# A nanobody against the hydrogenase maturation factor HypB

The surface of gammaproteobacterial HypB covered by this nanobody combines a helix bearing alanines and acidic side chains with a short strand, the loop that follows it, and parts of neighbouring helices. All structures and binding outcomes described here come from computation, and none has been measured.

Target sequence: MCNHCGCSSEKALLTAPGTDSQHHHLHFDAHSLQLQQSLLAGNEAIAEQNRQWLVNQNITCINLMGTPGAGKTQLLEATLADLAEGLPEVAVLEGDQQTLNDARRIQAMGGKALQINTGTGCHLDAEMIKAGLAALSPVAGSLVFIENVGNLVCPALFDLGEQRRVAMMAVTDGDDKPEKYPHLFSSCELVIINKADLLPYLEFDLTKVKQAISQLNPQAEIFLLSAKTGEGFVDWEHWLTTSKAVSQATASATHQPHG

Starting nanobody: EVQLVESGGGVVQPGGSLRLSCAASGFTFSEYGMSWVRQAPGKGPEWVSYISRRGKLKRYADSVKGRFTISRDNSKNTLYLQMNSLRPEDTALYYCAKPRSSLSEEPRDLSSQGTLVTVSS

In silico complex, binder last:
Amino acid sequence: MCNHCGCSSEKALLTAPGTDSQHHHLHFDAHSLQLQQSLLAGNEAIAEQNRQWLVNQNITCINLMGTPGAGKTQLLEATLADLAEGLPEVAVLEGDQQTLNDARRIQAMGGKALQINTGTGCHLDAEMIKAGLAALSPVAGSLVFIENVGNLVCPALFDLGEQRRVAMMAVTDGDDKPEKYPHLFSSCELVIINKADLLPYLEFDLTKVKQAISQLNPQAEIFLLSAKTGEGFVDWEHWLTTSKAVSQATASATHQPHG
Amino acid sequence: EVQLVESGGGVVQPGGSLRLSCAASGFTFSEYGMSWVRQAPGKGPEWVSYISRRGKLKRYADSVKGRFTISRDNSKNTLYLQMNSLRPEDTALYYCAKPRSSLSEEPRDLSSQGTLVTVSS
Repeated sequence: MCNHCGCSSEKALLTAPGTDSQHHHLHFDAHSLQLQQSLLAGNEAIAEQNRQWLVNQNITCINLMGTPGAGKTQLLEATLADLAEGLPEVAVLEGDQQTLNDARRIQAMGGKALQINTGTGCHLDAEMIKAGLAALSPVAGSLVFIENVGNLVCPALFDLGEQRRVAMMAVTDGDDKPEKYPHLFSSCELVIINKADLLPYLEFDLTKVKQAISQLNPQAEIFLLSAKTGEGFVDWEHWLTTSKAVSQATASATHQPHG
Repeated sequence: EVQLVESGGGVVQPGGSLRLSCAASGFTFSEYGMSWVRQAPGKGPEWVSYISRRGKLKRYADSVKGRFTISRDNSKNTLYLQMNSLRPEDTALYYCAKPRSSLSEEPRDLSSQGTLVTVSS
């Protein structure tokens, strides 16, 4: 638990008296940073448009990120089986190249599903979400999930306009993911550790994982559950129903579609 | 105060059928998905089947798929497992299980003794 954000890296950047040699190195790095900042700034503007639209429609949008084997679709399938009756609509934007079966599974539980083809990309961006929301046409008051691409790095870098961020891993992924992918786990308000039914058969240090997540984001909640067996699933369902966006049903009186 | 009482076990020959029941009390049964779990002699627990609170979603272990059917009657607070085409490897102590709301809580709920199913010729 560090009282200062000071890792020692800030000293390494500016301790050298010879600024000319660091200037050449920083000049190259500064150009790369400017280009990267320009790409993210363009995305941020569209993400703000998405956010405003979702708030005005009283739609709670949840970005579900995590490993490819975390069981994101299985979680959503179980969620829709019981939760969908309490909401006007529950819908899923699938960010994947191989998701026709996943979309059909969502539809079988009463949800809308739309696949967003990311091509060779390792992430969704706000423009893809804007187009996806337009095509999906969720009704006011809906719960919308973004089932993000199964990648632990790129998805965390892009604001999509979502209200809630959830990171998902499975015990089968091993216990080193928070240490290896700190940006994902520090940027999510909830971490789901799925496939808890497999714990008796695996070496998985749950205490180590919880400590690593808490050091990265002390505000994050951590749920251990099995979407397969229902163990611990009530915590997830309760978290969904107490969402501030859902509780603020007064968000939009106009009910206008995008426009 | 959660109570789960299993019944319907017994001795049956291979290819036979049994229907297990689980009577639930001490909680609002209709608000929870439910599972069947079995434990064969000398082995650890094995998840068998799950049913969502309204019965829309049913899941089965590969070892029982097509032979076992989970169902529930929320008006009677009862969970069922219909077991057909039984095999010797299905011999086990069968329990129903209420999923814990949070796995952060220490699970001290040994609310059931199970019902023994023996498949032998």

Residues are numbered sequentially along each chain, without an antibody numbering scheme. Each mutant is made from, and compared with, the baseline, meaning the best design so far.

## 1. S102→P/L103→F

With S102→P/L103→F, predicted affinity is lower than for the starting design, which remains the baseline. Binder S102 hydrogen-bonds to target D235, whereas proline has no hydroxyl and rests against target L224, E231 and G232. At binder position 103, phenylalanine keeps target L224 but exchanges E231 for F223. Salt bridges from binder R53 to target D82 and binder R100 to target E231 also disappear, so lost polar contacts may outweigh the new packing.

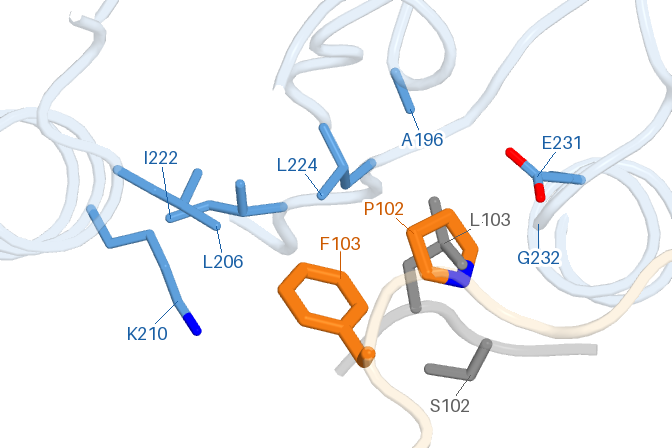
Binder changes S102→P/L103→F near target L224, E231 and G232, with old side chains gray, new ones orange and target residues blue. These views use one predicted model apiece and draw its polar contacts as dashes; a bond that most other predictions lack is treated as absent in the text.

## 2. R53→K/L103→F

R53→K/L103→F comes out ahead in the prediction and becomes the baseline. Lysine stays against target D82 but lacks the arginine's salt bridges to D82 and E237. Phenylalanine now retains both of leucine's target partners, L224 and E231, and adds A196. Fuller coverage of this largely nonpolar patch is a plausible benefit, although the same change appears in mutant 1 and is never tested alone.

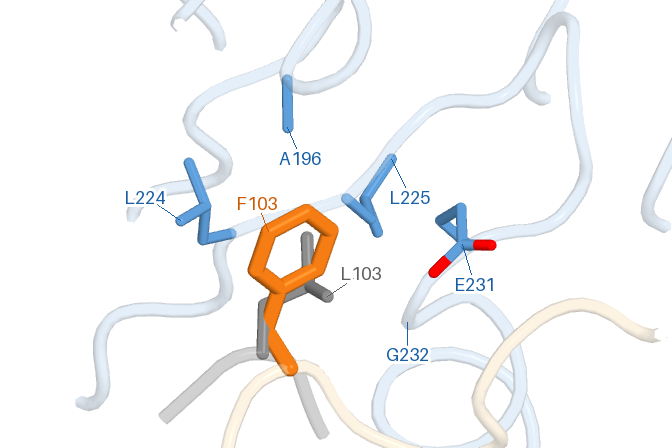
Binder change L103→F beside target A196, L224 and E231.

## 3. R54→Y/P99→Y

The predicted effect of R54→Y/P99→Y is negative, and neither change is kept. Binder Y54 lies against target D82 and A84 without the arginine's hydrogen bond to the D82 backbone. Binder P99 touches both G230 and E231 in the target loop, while tyrosine reaches only E231. The rings seem to offer too little in return for these losses.

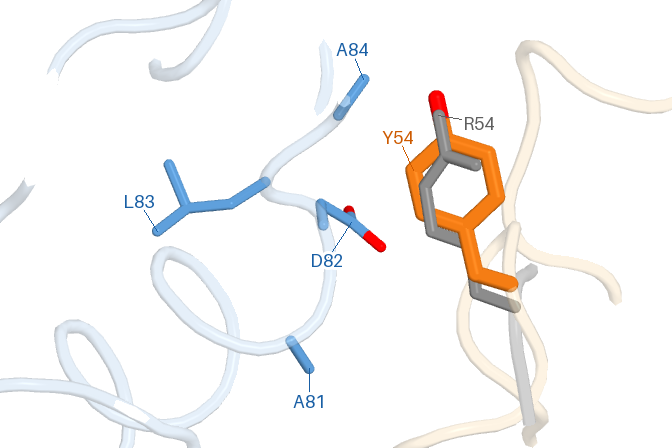
Binder change R54→Y beside target D82, L83 and A84.

## 4. S101→F/S102→R

Predicted affinity is much lower for S101→F/S102→R, so the baseline stands. Phenylalanine touches target V234, as serine does, and arginine replaces a hydrogen bond to target D235 with a salt bridge. Elsewhere, binder R54 loses touch with target A84. These contacts do not explain so large a drop.

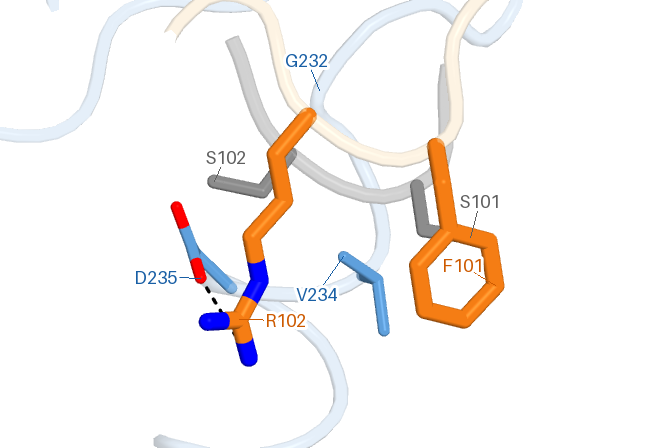
Binder changes S101→F/S102→R near target G232, V234 and D235.

## 5. S35→N/R108→F

S35→N/R108→F has a positive predicted effect, and both changes are carried forward. Binder S35 only grazes target T229, but the longer asparagine sits against it and hydrogen-bonds to its backbone. Binder R108 has marginal contact with target E231, whereas phenylalanine settles onto T229. Binder K53 also gains a salt bridge to target E237, though binder F103 loses some packing. A closer fit around the target loop probably helps, but the two contributions cannot be separated.

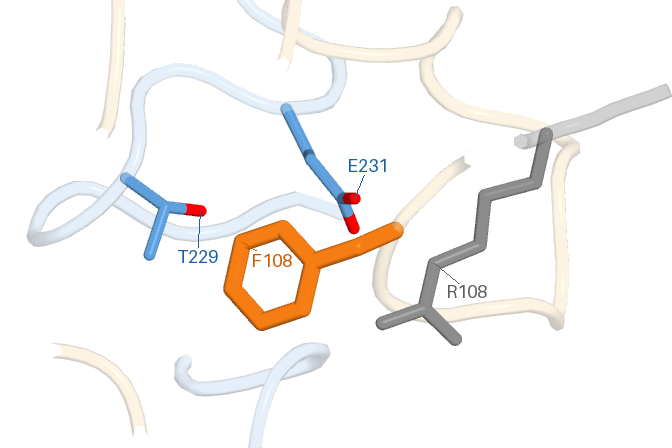
Binder change R108→F near target T229 and E231, with the old binder superimposed on the new pose.

## 6. R54→K/D109→G

For R54→K/D109→G, predicted affinity is higher, making this mutant the baseline. Binder R54 lies along target D82, L83 and A84, hydrogen-bonding to the L83 backbone; lysine instead forms a salt bridge with target E85. Binder K56 gains a hydrogen bond to the backbone of target M109. The binder's own position 109 has no lasting target contact before or after. Both the new ion pair and the removal of a negative charge could suit this acidic surface.

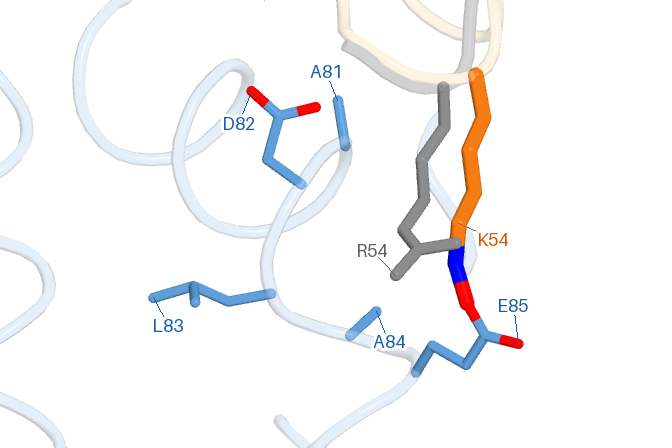
Binder change R54→K alongside target residues A81 to E85.

## 7. K53→S/L57→G

K53→S/L57→G comes out behind in the prediction and is set aside. Serine hydrogen-bonds to target D82 but cannot replace lysine's salt bridge to target E237. Leucine covers target E77, A78, A81 and M109, while glycine merely brushes the last two. Nearby, binder R59 loses its hold on target Q74 and E77, suggesting that leucine both fills space and helps position the arginine.

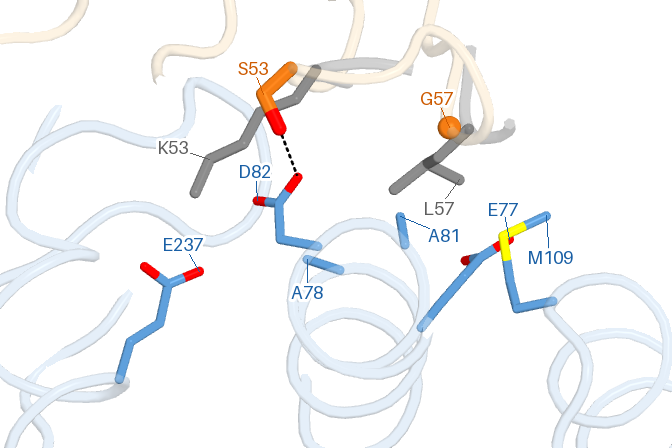
Binder changes K53→S/L57→G near target A81, D82, M109 and E237.

## 8. L57→Y/R100→M

The predicted effect of L57→Y/R100→M is strongly negative, leaving the baseline in place. Tyrosine touches the same target residues as leucine, yet binder R59 loses contacts with target Q74 and K228. Uncharged methionine makes a backbone hydrogen bond to target E231, but gives up the arginine's salt bridge there and its backbone pairing with target G232. The missing charge and a disturbed R59 may both contribute.

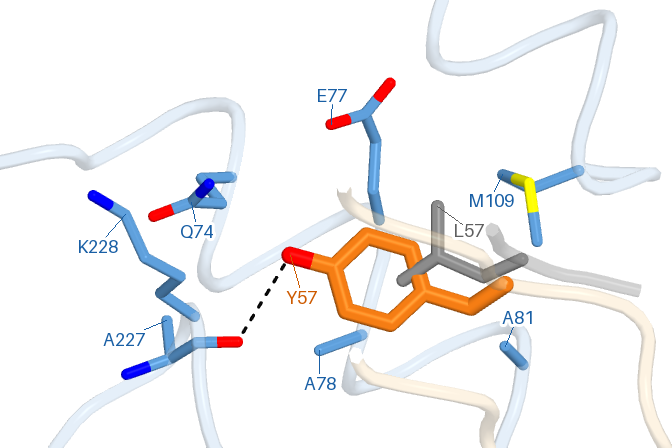
Binder change L57→Y among target E77, A78, A81 and M109.

## 9. N35→S/R100→K

N35→S/R100→K falls far behind in the prediction and is discarded. Returning to serine removes the hydrogen bond and close fit to target T229. Lysine preserves the backbone pairing with target G232, but neither lies against target E231 nor forms a salt bridge with it. Positive charge alone therefore seems insufficient at binder position 100, although the reversion at 35 may share the cost.

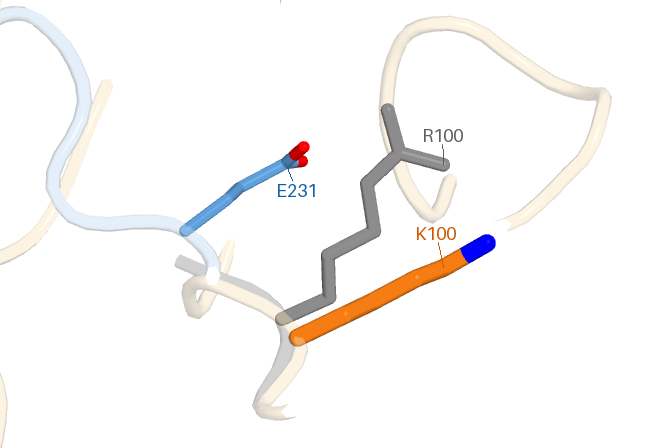
Binder change R100→K beside target E231.

## 10. N35→P/Y50→S

With N35→P/Y50→S, predicted affinity is far lower, and the baseline holds. Proline lacks the amide that bonds to target T229 and makes no persistent contact. Binder Y50 covers target T229 and G230, whereas the small serine scarcely reaches K228 and T229. Binder P99 also parts from target G230. Uncovering this loop from several sides is the likely cause.

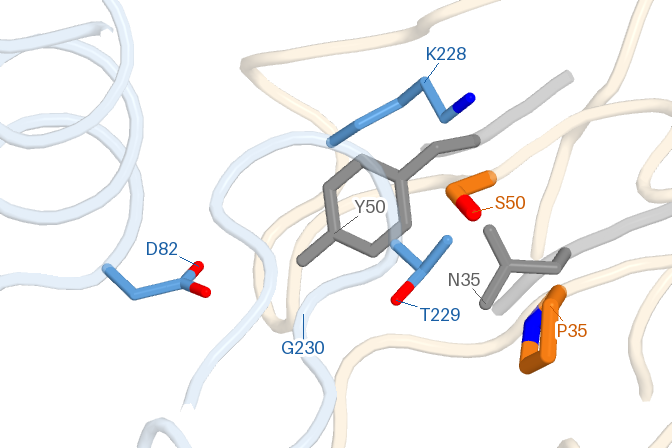
Binder changes N35→P/Y50→S around target K228, T229 and G230.

## 11. K53→Y/R59→S

K53→Y/R59→S has a large negative predicted effect and is not retained. Tyrosine stays on target D82 but forfeits the salt bridge to E237. Binder R59 spans helix and loop, pairing with target E77 and hydrogen-bonding to the backbones of target Q74 and A227; serine bonds only to the target K228 backbone. The nanobody shifts and its L57 loses most of its packing, consistent with the loss of long, charged anchors.

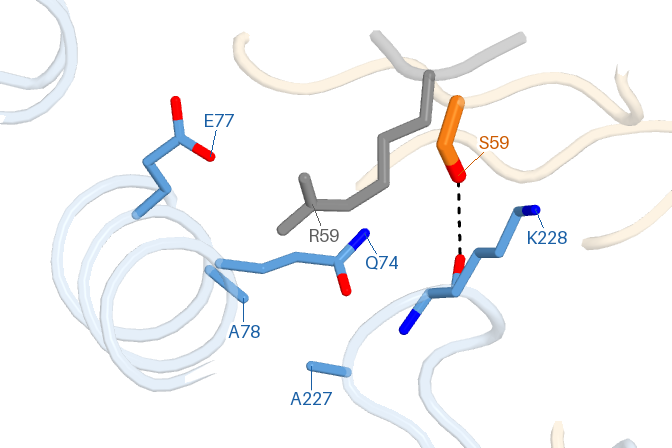
Binder change R59→S near target Q74, E77, A227 and K228.

## 12. L57→Y/S101→G

In the prediction, L57→Y/S101→G comes out far behind, so both changes are dropped. Binder S101 only skims target G232 and V234, while glycine makes backbone hydrogen bonds with V234 and D235. Tyrosine, however, loses leucine's contact with target M109, and binder K56 and R59 lose hydrogen bonds to target M109 and Q74, respectively. The Q74 bond disappears in both Y57 mutants, suggesting that the bulky ring unsettles its neighbours.

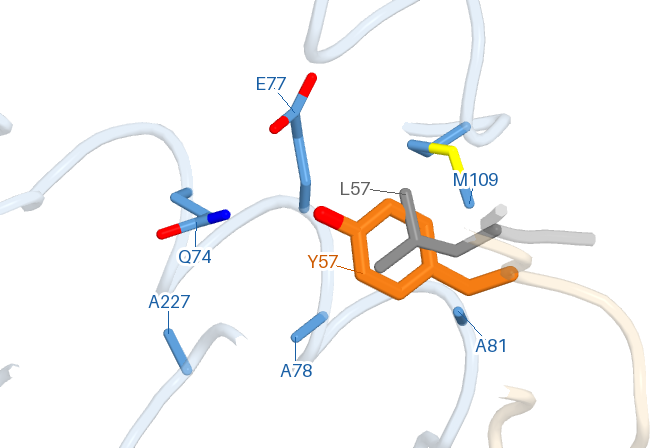
Binder change L57→Y near target Q74, E77, A81 and M109.

## 13. L57→T/R59→T

Predicted affinity is much lower with L57→T/R59→T, and the baseline is unchanged. Of leucine's contacts, binder T57 keeps only a faint one with target A81. Binder T59 engages target K228 but lacks the arginine's links to Q74, E77 and A227. Threonine appears too short to reproduce either set of interactions.

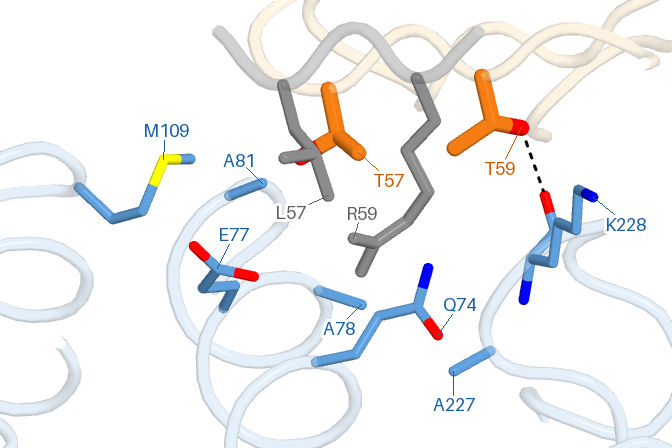
Binder changes L57→T/R59→T near target Q74, E77, A81 and K228.

## 14. L57→H/F103→V

For L57→H/F103→V, the predicted effect is strongly negative, and neither change is adopted. The more polar histidine keeps target A81 and M109 but loses E77 and A78, while binder R59 loses its bonds to target Q74 and E77. Binder F103 covers target A196, L224, L225 and E231; valine touches only target F223. Poorer nonpolar packing at both sites could account for the result.

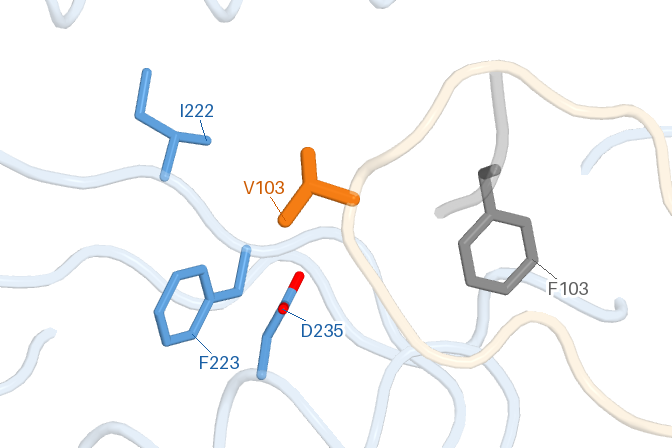
Binder change F103→V near target I222, F223 and D235, with the old binder superimposed on the new pose.

## The resulting design

Mutant 6 is the best design overall, carrying S35→N/R53→K/R54→K/L103→F/R108→F/D109→G. Its predicted affinity is much higher than that of the starting nanobody, and its interface is modelled with confidence.

Final sequence: EVQLVESGGGVVQPGGSLRLSCAASGFTFSEYGMNWVRQAPGKGPEWVSYISKKGKLKRYADSVKGRFTISRDNSKNTLYLQMNSLRPEDTALYYCAKPRSSFSEEPFGLSSQGTLVTVSS

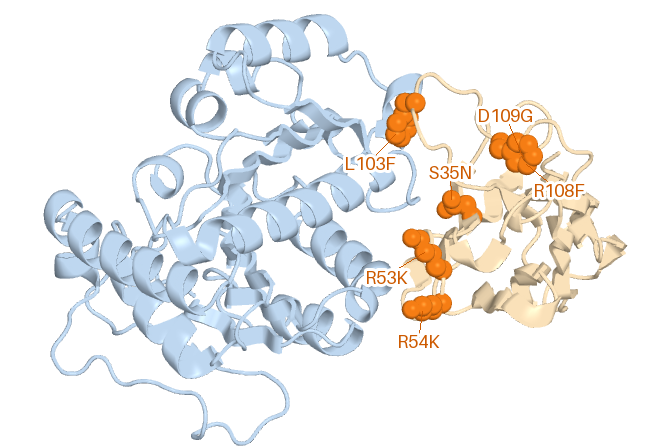
The whole final complex, with the target pale blue, the binder pale orange and side chains that differ from the start as orange spheres.

## What HypB wants from a binder

Because the changes come in pairs, preferences at single positions are inferences. At the target loop, the predictions favor binder N35 for hydrogen bonding to the T229 backbone, with aromatic cover from binder Y50 and the unvaried W47. They also favor arginine at binder position 100, paired with target E231, and a large nonpolar side chain at 103, over target A196 and L224.

Along the target helix, the preferred arrangement has binder L57 on target A78, A81 and neighbouring M109, with binder R59 linking target Q74 and E77 to the loop. Lysines at binder positions 53 and 54 meet target E237 and E85.

The predictions disfavor mutants that shorten binder residues 35, 50 or 59, replace R100 even with lysine, or put a smaller, polar or aromatic residue at 57. New contacts from binder positions 101 and 102 bring no net predicted gain in any pairing tried. Overall, the predictions favor adding contacts while keeping the binder's L57, R59 and R100 in place.